# Fitting a minibinder to thymidylate kinase

How does a small helical protein cover a surface that is both greasy and charged? This site on thymidylate kinase from Actinomycetes combines helices rich in leucine and valine with acidic side chains and a loop of exposed backbone groups. A binder must shield the nonpolar parts from water while leaving the polar ones with partners.

Target sequence: MNVEGTNGVGKTHLSRQAAERLGPRCVPLVELPDAPPAGLPGQVIAALHQDGDLFLRTGHPRTETLLLMGLQVHRFESLGPVTPGQVVLEDRGPHSVAIYQAAVLAETEQHSDEQALTTAWHILSTIESWRPQPTATILLFDDPRRCLQRFEQRIGRTATASERSLMARADRLYRLLAHTQQGQYYVLDRQQVDEPHAVAFITDVCQRAAAAATPKGAVPCPTGT

Starting binder, 63 residues: QSNFKSKEAEVNALKLGAALLRELKEKRKGKKNPEEFAAFADLGVELFLSEVRQLEREIAAEQ

Modelled complex:
Amino acid sequence: MNVEGTNGVGKTHLSRQAAERLGPRCVPLVELPDAPPAGLPGQVIAALHQDGDLFLRTGHPRTETLLLMGLQVHRFESLGPVTPGQVVLEDRGPHSVAIYQAAVLAETEQHSDEQALTTAWHILSTIESWRPQPTATILLFDDPRRCLQRFEQRIGRTATASERSLMARADRLYRLLAHTQQGQYYVLDRQQVDEPHAVAFITDVCQRAAAAATPKGAVPCPTGT
Amino acid sequence: QSNFKSKEAEVNALKLGAALLRELKEKRKGKKNPEEFAAFADLGVELFLSEVRQLEREIAAEQ
């Protein structure tokens, strides 16, 4: 399962607290720039992030989309066997690649938000041909001004106009995704719930996803001590 | 224009990106839809290395 939302919405903070409550039942996957994998994938992320852009933009949005899809599939396929009753909690999953790359492409090609959402659907469908979609997706929202303030605090500077524009469009696309696909996503609005309730909500969705991940007729493993 | 600190940093990142796509193509043999992924990886390698050649010409012209 994954937690999605614009920068500064609190995905990492809330996901970490939910993972702590679940203990060993939760296999957390942090954002790629925050916990780069070993080897060549990690070198690529470091080169894009440290020497380039916080959003991993290269100036060639179609080619970078291919790279980011590959990294997303690689992170999933690098997982070891998941024990029955565990849940993988992705801090950003394939939806982040889809939404952010659709936003980047829309800026270059002057697409509407509706056209950008169609692009996001195509990217999600492409990733699904190589890895399964998350069993559950939480779309996390907050006041965009608070999100920007948290983002700027994290990076230690004012966001650029380009960064603000990308974050704003990503937020609009996540909202359109939630609106057009009602019932497909768990929606969590931080303007309506406090942090303890938000953490409890994510924890509950993780527990439901763990239960749903046990296929009917699977051979049970003994849980002996 | 580019968000990289320098054209040399951009060349390095694009070369690493091409190398990664080649590595993933090999690692994904026997995974879901490997031929489709290989086609995407080959396209990405071609595009990245084309941009590398352009940047290397620009760097040489500045020296």
């Amino acid at each position: 399962m994954n937690v999605e939302g614009t920068n500064g919405v609190g995905k990492t903070h809330l996901s970490r607290q939910a993972a702590e409550r679940l203990g060993p039942r939760c296999v957390p996957l942090v954002e790629l720039p925050d916990a780069p994998p070993a080897g060549l994938p990690g070198q690529v992320i470091a080169a894009l992030h440290q020497d380039g852009d916080l959003f991993l933009r290269t100036g060639h949005p179609r080619t970078e989309t291919l790279l980011l899809m590959g990294l997303q599939v690689h992170r999933f396929e690098s997982l070891g066997p998941v024990t029955p009753g565990q849940v993988v909690l992705e801090d950003r999953g394939p939806h982040s690649v889809a939404i952010y790359q659709a936003a980047v492409l829309a800026e270059t090609e002057q697409h509407s938000d509706e056209q950008a959402l169609t692009t996001a659907w195509h990217i999600l469908s492409t990733i699904e041909s190589w890895r399964p979609q998350p069993t559950a997706t939480i779309l996390l929202f907050d006041d965009p001004r608070r999100c920007l303030q948290r983002f700027e605090q994290r990076i230690g500077r004012t966001a650029t106009a380009s960064e603000r524009s990308l974050m704003a469009r990503a937020d609009r696309l996540y909202r359109l995704l939630a609106h057009t696909q009602q019932g497909q996503y768990y929606v969590l609005d931080r303007q309506q719930v406090d942090e303890p309730h938000a953490v409890a909500f994510i924890t509950d969705v993780c527990q439901r996803a763990a239960a749903a991940a046990t296929p009917k007729g699977a051979v049970p493993c003994p849980t002996g001590t | 224009q580019s968000n990289f600190k320098s054209k040399e940093a951009e060349v390095n990142a694009l070369k690493l990106g091409a190398a990664l796509l080649r590595e993933l193509k090999e690692k994904r043999k026997g995974k879901k839809n490997p031929e489709e992924f290989a086609a995407f990886a080959d396209l990405g390698v071609e595009l990245f290395l084309s941009e590398v050649r352009q940047l290397e010409r620009e760097i040489a012209a500045e020296q």

Every structure and outcome here is a model's prediction, plausible but not verified by measurement. Each round makes one or more substitutions in the parent sequence, meaning the best design so far, and is judged against it.

## Round 1

Q: Is F4S/L16E predicted to improve binding, or is it a liability?

A: It is a severe predicted liability. In the parent sequence, binder Phe4 rests against target Leu48, Gly52 and Thr58, and binder Leu16 against target Gln43. The variant cannot be placed reliably. Losing nonpolar contact is a likely cause, but neither substitution can be singled out.

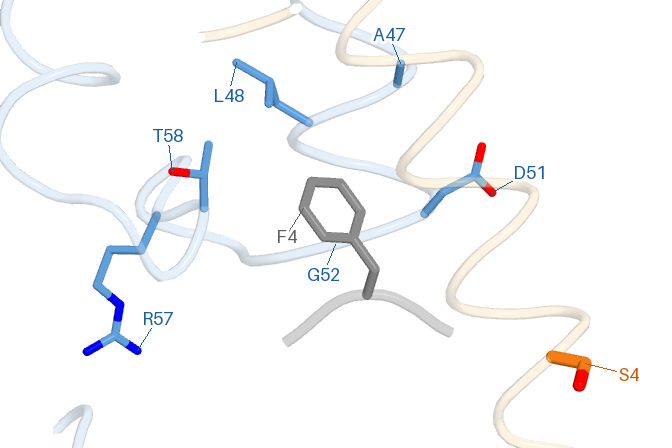
F4S laid onto the parent's pose near target Leu48, Gly52 and Thr58, with the old side chain gray, the new one orange and target residues blue. In every panel, a dashed line is a polar contact in that particular model; the text goes by what most predictions agree on, which may be fewer bonds.

## Round 2

Q: In which predicted bin does L47P belong: stronger binder, weaker binder, or no change?

A: A much weaker binder, by prediction. Binder Leu47 only grazes target Thr63, yet proline leaves no dependable binding pose. Lacking a backbone NH, it probably disrupts the binder's second helix.

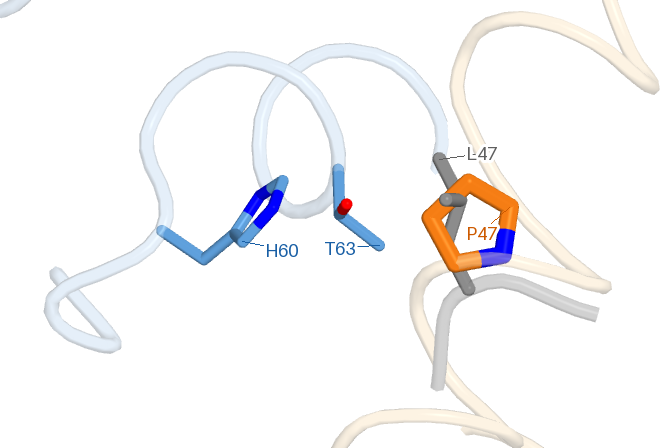
L47P laid onto the parent's pose, beside target His60 and Thr63.

## Round 3

Q: What is the computed verdict on L20F: a help, a hindrance, or neither?

A: A help to predicted binding, and it is carried forward. Leu20, in the binder's first helix, contacts target Leu40, Pro41, Val44, Leu67 and Leu71. Phenylalanine trades Leu40 and Leu67 for target Gly70 and His74. Its broad ring seems to fill this mostly nonpolar hollow better.

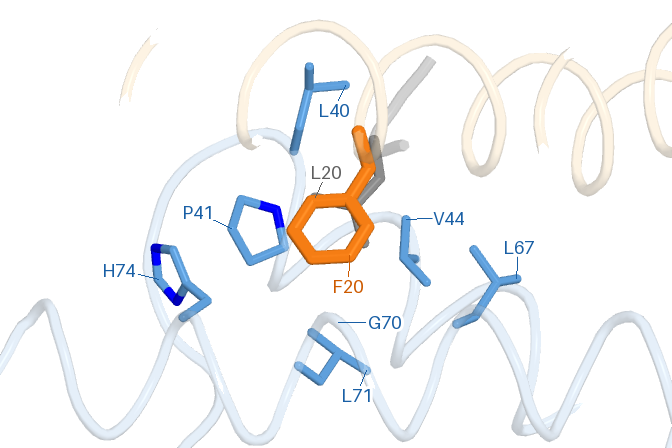
L20F among target Pro41, Val44, Gly70, Leu71 and His74.

## Round 4

Q: Does L24F improve modelled binding, or is it a liability?

A: Neither; it is predicted to be about neutral, so Leu24 stays. One turn beyond binder Phe20, the leucine meets target Gly70 and His74, whereas phenylalanine meets Val73 and His74. The ring apparently just exchanges one contact for another.

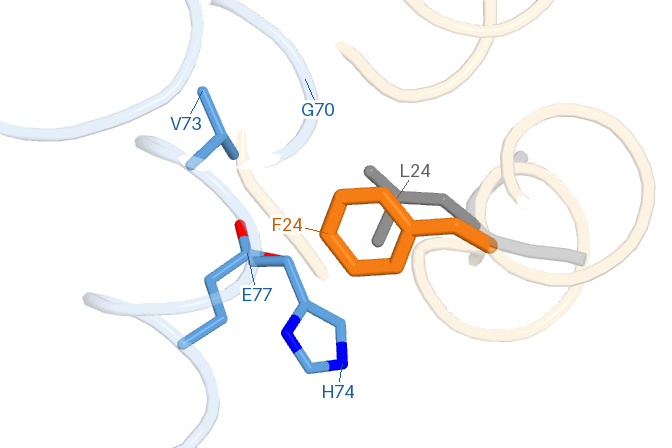
L24F beside target Gly70, Val73 and His74.

## Round 5

Q: Where does the model put F4H: stronger binder, weaker binder, or no change?

A: A weaker binder in the model. Phe4, in the binder's opening loop, now lies against target Gln50, Thr58 and His60. Histidine holds no lasting contact, and binder Asn3 loses its hydrogen bonds to the backbone of target Arg57 and Thr58. The more polar ring probably anchors the loop less well.

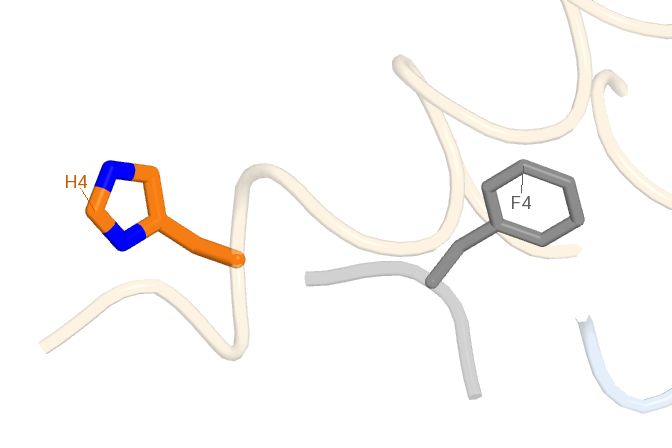
F4H, with the old binder laid onto the new pose and no target residue near enough to draw.

## Round 6

Q: Should we expect N3Y/L47W to help binding, hinder it, or neither?

A: Neither, really, by prediction, and the parent sequence stands. Binder Tyr3 keeps Asn3's backbone hydrogen bond with target Thr58 and lies against Asp53, Arg57 and Gly59, but drops the bond to Arg57. Binder Trp47, like the leucine, only skims the target. The added bulk brings no evident net benefit.

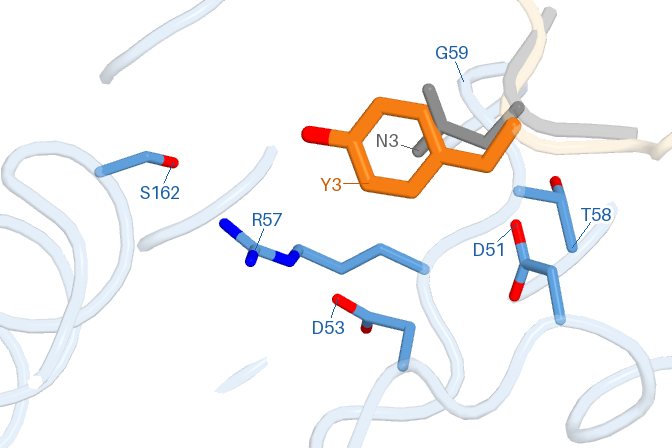
N3Y near target Asp53, Arg57, Thr58 and Gly59.

## Round 7

Q: Does N3S/R28I improve computed binding, or is it a liability?

A: It is a major liability in the model. Binder Asn3 hydrogen-bonds to target Arg57 and Thr58, while binder Arg28 lies across target Val73, Glu77 and Trp130, forming a salt bridge with Glu77. With both replaced, no trustworthy pose emerges, and the blame cannot be divided.

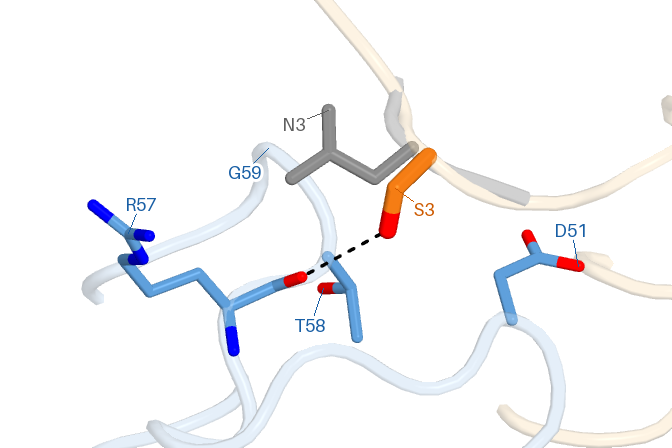
N3S near target Arg57, Thr58 and Gly59.

## Round 8

Q: Which prediction fits F48A: stronger binder, weaker binder, or no change?

A: A stronger predicted binder, and it becomes the parent sequence. Phe48, on the binder's second helix, contacts target Thr63, Leu66 and Leu67; alanine scarcely reaches Thr63. The binder's opening loop also shifts, with Asn3 leaving target Arg57 and Thr58 for Asp53, and Phe4 gaining target Asp51 and Gly52. The ring may have crowded the interface, though contacts alone do not explain the gain.

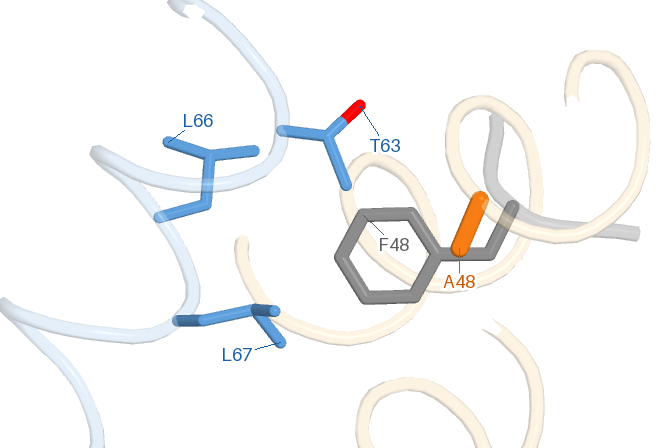
F48A opposite target Thr63, Leu66 and Leu67.

## Round 9

Q: Is E51D/Q54R a help, a hindrance, or neither for predicted binding?

A: Neither, as computed, and it is not kept. Binder Glu51 hydrogen-bonds to target His60 and Thr63, and the shorter aspartate retains only His60. Binder Gln54 has no stable contact, and arginine merely brushes His60. The Thr63 bond appears dispensable here.

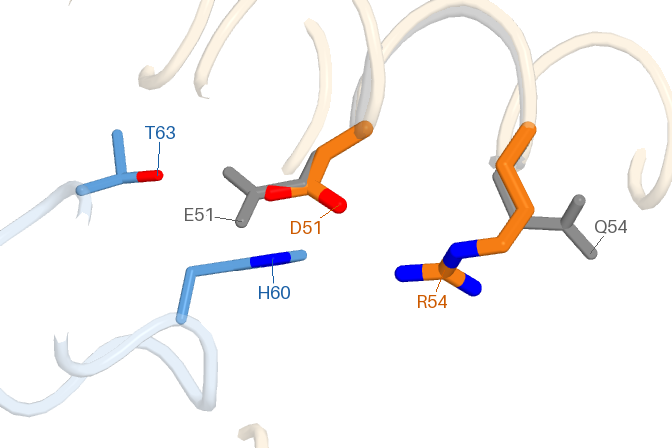
E51D/Q54R beside target His60 and Thr63.

## Round 10

Q: Is E36R/E51Y expected to improve binding, or to be a liability?

A: It improves predicted binding, and both substitutions are carried forward. On the binder's second helix, Arg36 settles against target Ser129 and Trp130, which Glu36 hardly reaches. Binder Tyr51 gives up glutamate's hydrogen bonds and lies against target Gly59 and His60, while binder Glu10 switches its hydrogen bond from His60 to the Gly59 backbone. Better packing at either position could explain the gain.

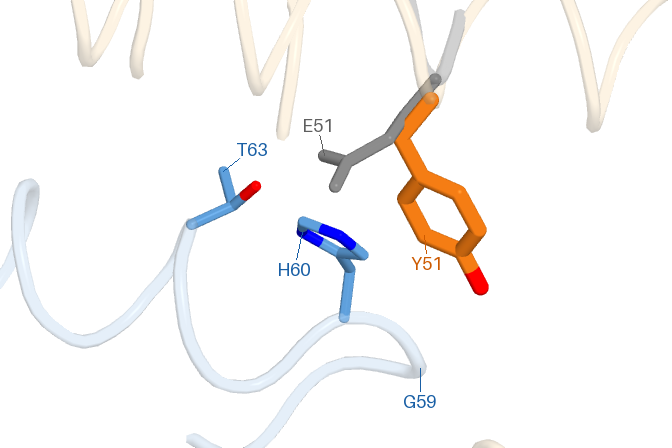
E51Y beside target Gly59, His60 and Thr63.

## Round 11

Q: In which computed bin does R28N fall: stronger binder, weaker binder, or no change?

A: A far weaker binder, the model predicts. Binder Arg28 covers target Val73, Glu77 and Trp130 and pairs with Glu77's charge. Asparagine just grazes Val73 and Glu77. Short and polar, it seems to supply neither the packing nor the charge pairing.

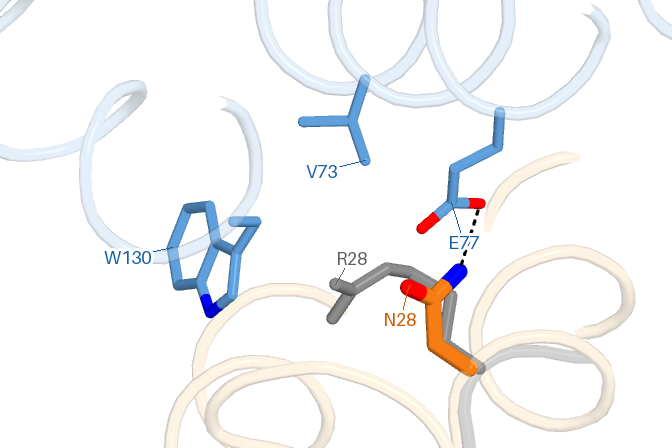
R28N facing target Val73, Glu77 and Trp130.

## Round 12

Q: What is the model's verdict on A13G: a help, a hindrance, or neither?

A: A large hindrance to predicted binding. The methyl of binder Ala13 sits against target Ala47, and glycine nearly loses that contact. Binder Phe4 also leaves target Leu48 and Gly52. Glycine probably both opens a gap and loosens the first helix.

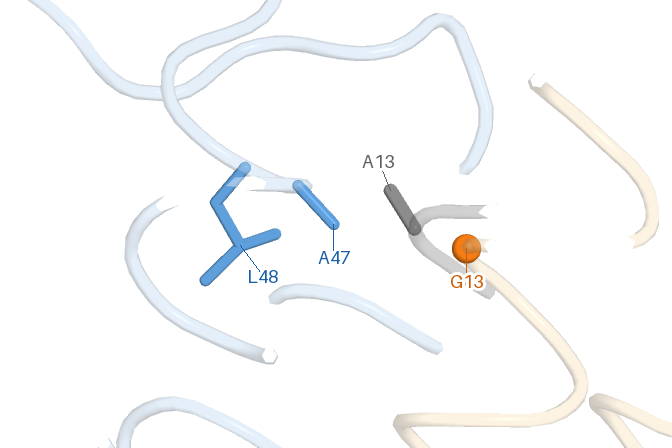
A13G beside target Ala47 and Leu48.

## Round 13

Q: Does A13G/L43P improve predicted binding, or is it a liability?

A: It is a serious predicted liability. Binder Ala13 and Leu43 contact target Ala47 and Leu66 respectively, and the variant has no reliable placement. A13G is costly alone, and proline plausibly adds damage to the second helix.

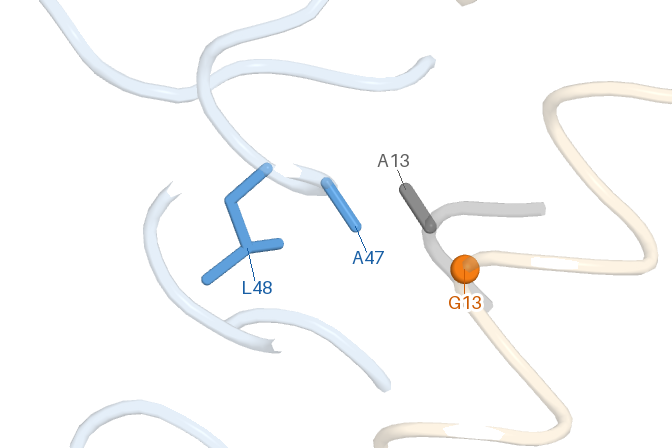
A13G, from the A13G/L43P variant, near target Ala47 and Leu48.

## Round 14

Q: How does the model sort K5F/E23R: stronger binder, weaker binder, or no change?

A: A much weaker predicted binder. Binder Lys5 holds target Asp51 by a salt bridge and a backbone hydrogen bond; phenylalanine loses both and leans on target Thr58. Binder position 23 touches target Leu40 either way. The lost polar contacts are a plausible cause, although neither substitution is tested alone.

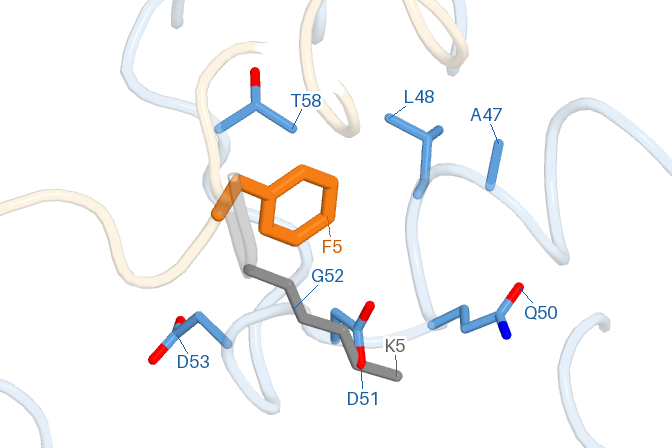
K5F near target Asp51, Asp53 and Thr58, with the old binder laid onto the new pose.

## Round 15

Q: For computed binding, is R36M a help, a hindrance, or neither?

A: Neither, really, in the model, so Arg36 remains. Methionine lies against target Ser129 and Trp130 just as arginine does, suggesting that this binder position needs no positive charge.

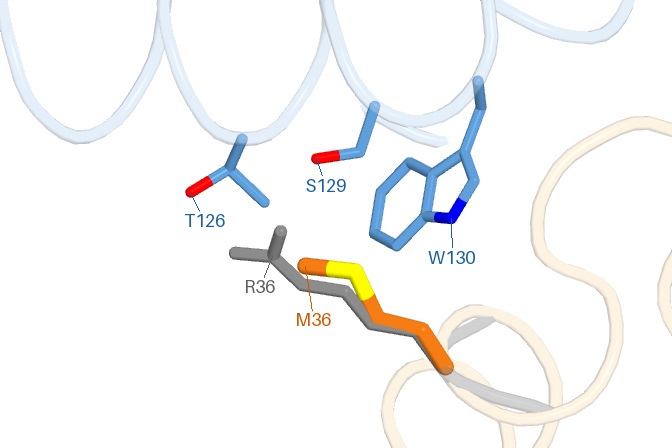
R36M beside target Thr126, Ser129 and Trp130.

## Round 16

Q: Is R36A predicted to improve binding, or is it a liability?

A: Neither; the prediction is roughly neutral, and the parent sequence stands. Alanine gives up arginine's packing against target Ser129 and Trp130, only skimming the latter. That packing apparently contributes little, so the gain in round 10 may come from binder Tyr51, from removing Glu36, or from both.

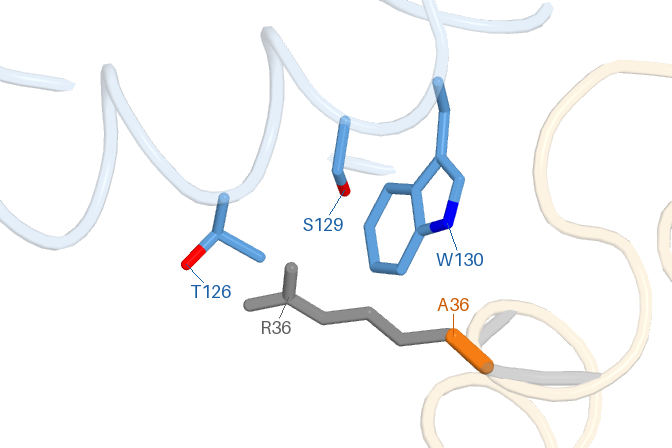
R36A near target Thr126, Ser129 and Trp130.

## Round 17

Q: Which predicted bin takes R28L: stronger binder, weaker binder, or no change?

A: Essentially no predicted change, and Arg28 stays. Leucine loses the salt bridge and the contacts with target Val73 and Trp130, but still rests against Glu77. Binder Lys31 now pairs with that glutamate, which may compensate. Arginine itself is therefore not required.

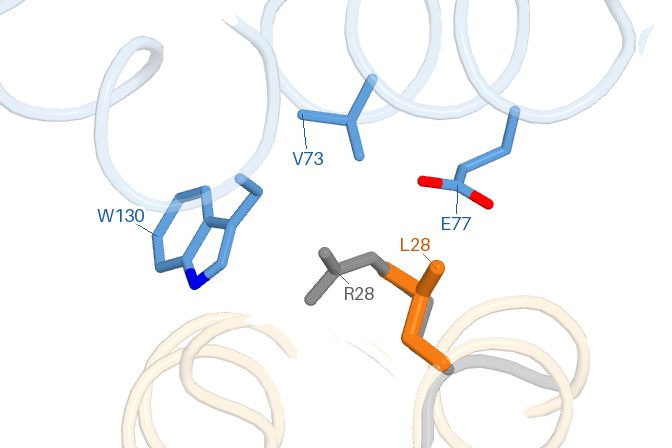
R28L facing target Val73, Glu77 and Trp130.

## Round 18

Q: What is the predicted verdict on G17E: a help, a hindrance, or neither?

A: A hindrance to modelled binding. Gly17, in the binder's first helix, lightly touches target Val44 and Leu67. Glutamate presses against target Thr63 and Leu67, while binder Lys5 loses its salt bridge to target Asp51. Squeezing a charge into this largely nonpolar space probably costs more than the added contact returns.

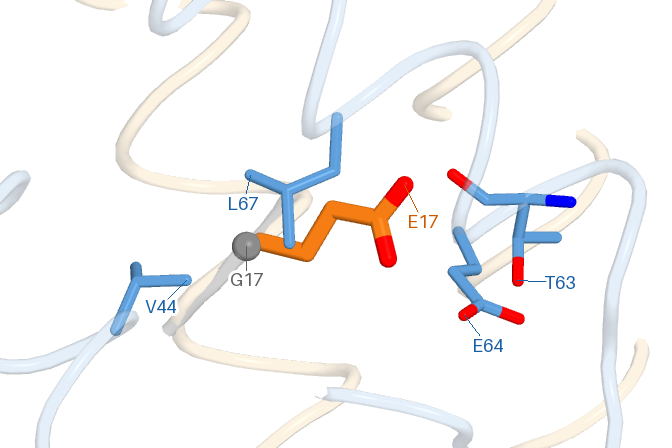
G17E among target Val44, Thr63, Glu64 and Leu67.

## What this target wants

The best design comes from round 10, carries L20F/E36R/F48A/E51Y, and is predicted to bind far better than the start.

Its sequence: QSNFKSKEAEVNALKLGAAFLRELKEKRKGKKNPERFAAFADLGVELALSYVRQLEREIAAEQ

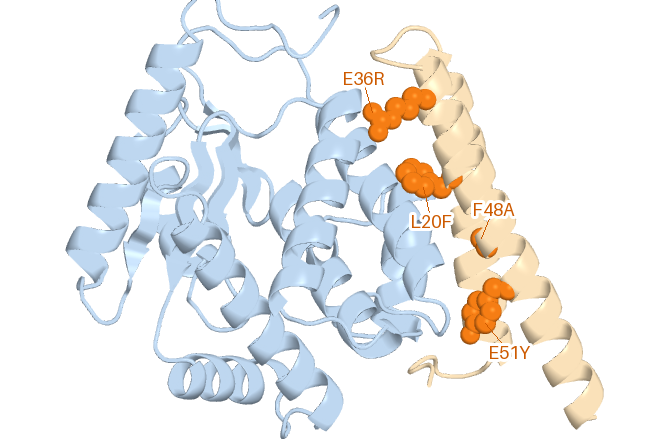
The final complex, with the target pale blue, the binder pale orange and side chains that differ from the start as orange spheres.

The predictions favor a closely fitted first helix: Ala13 against target Ala47, an aromatic Phe20 among target Pro41, Val44 and Leu71, and leucine or phenylalanine at position 24. Binder position 28 accepts arginine or leucine beside target Glu77, with a salt bridge to that residue present in both cases. In the opening loop, they favor a nonpolar Phe4 and, less certainly, Lys5 paired with target Asp51.

On the second helix, the favored design has a small residue at 48 and Tyr51 against target Gly59 and His60, while position 36 is tolerant. The predictions argue against proline in that helix, histidine at binder position 4, glycine at 13, glutamate at 17 and asparagine at 28.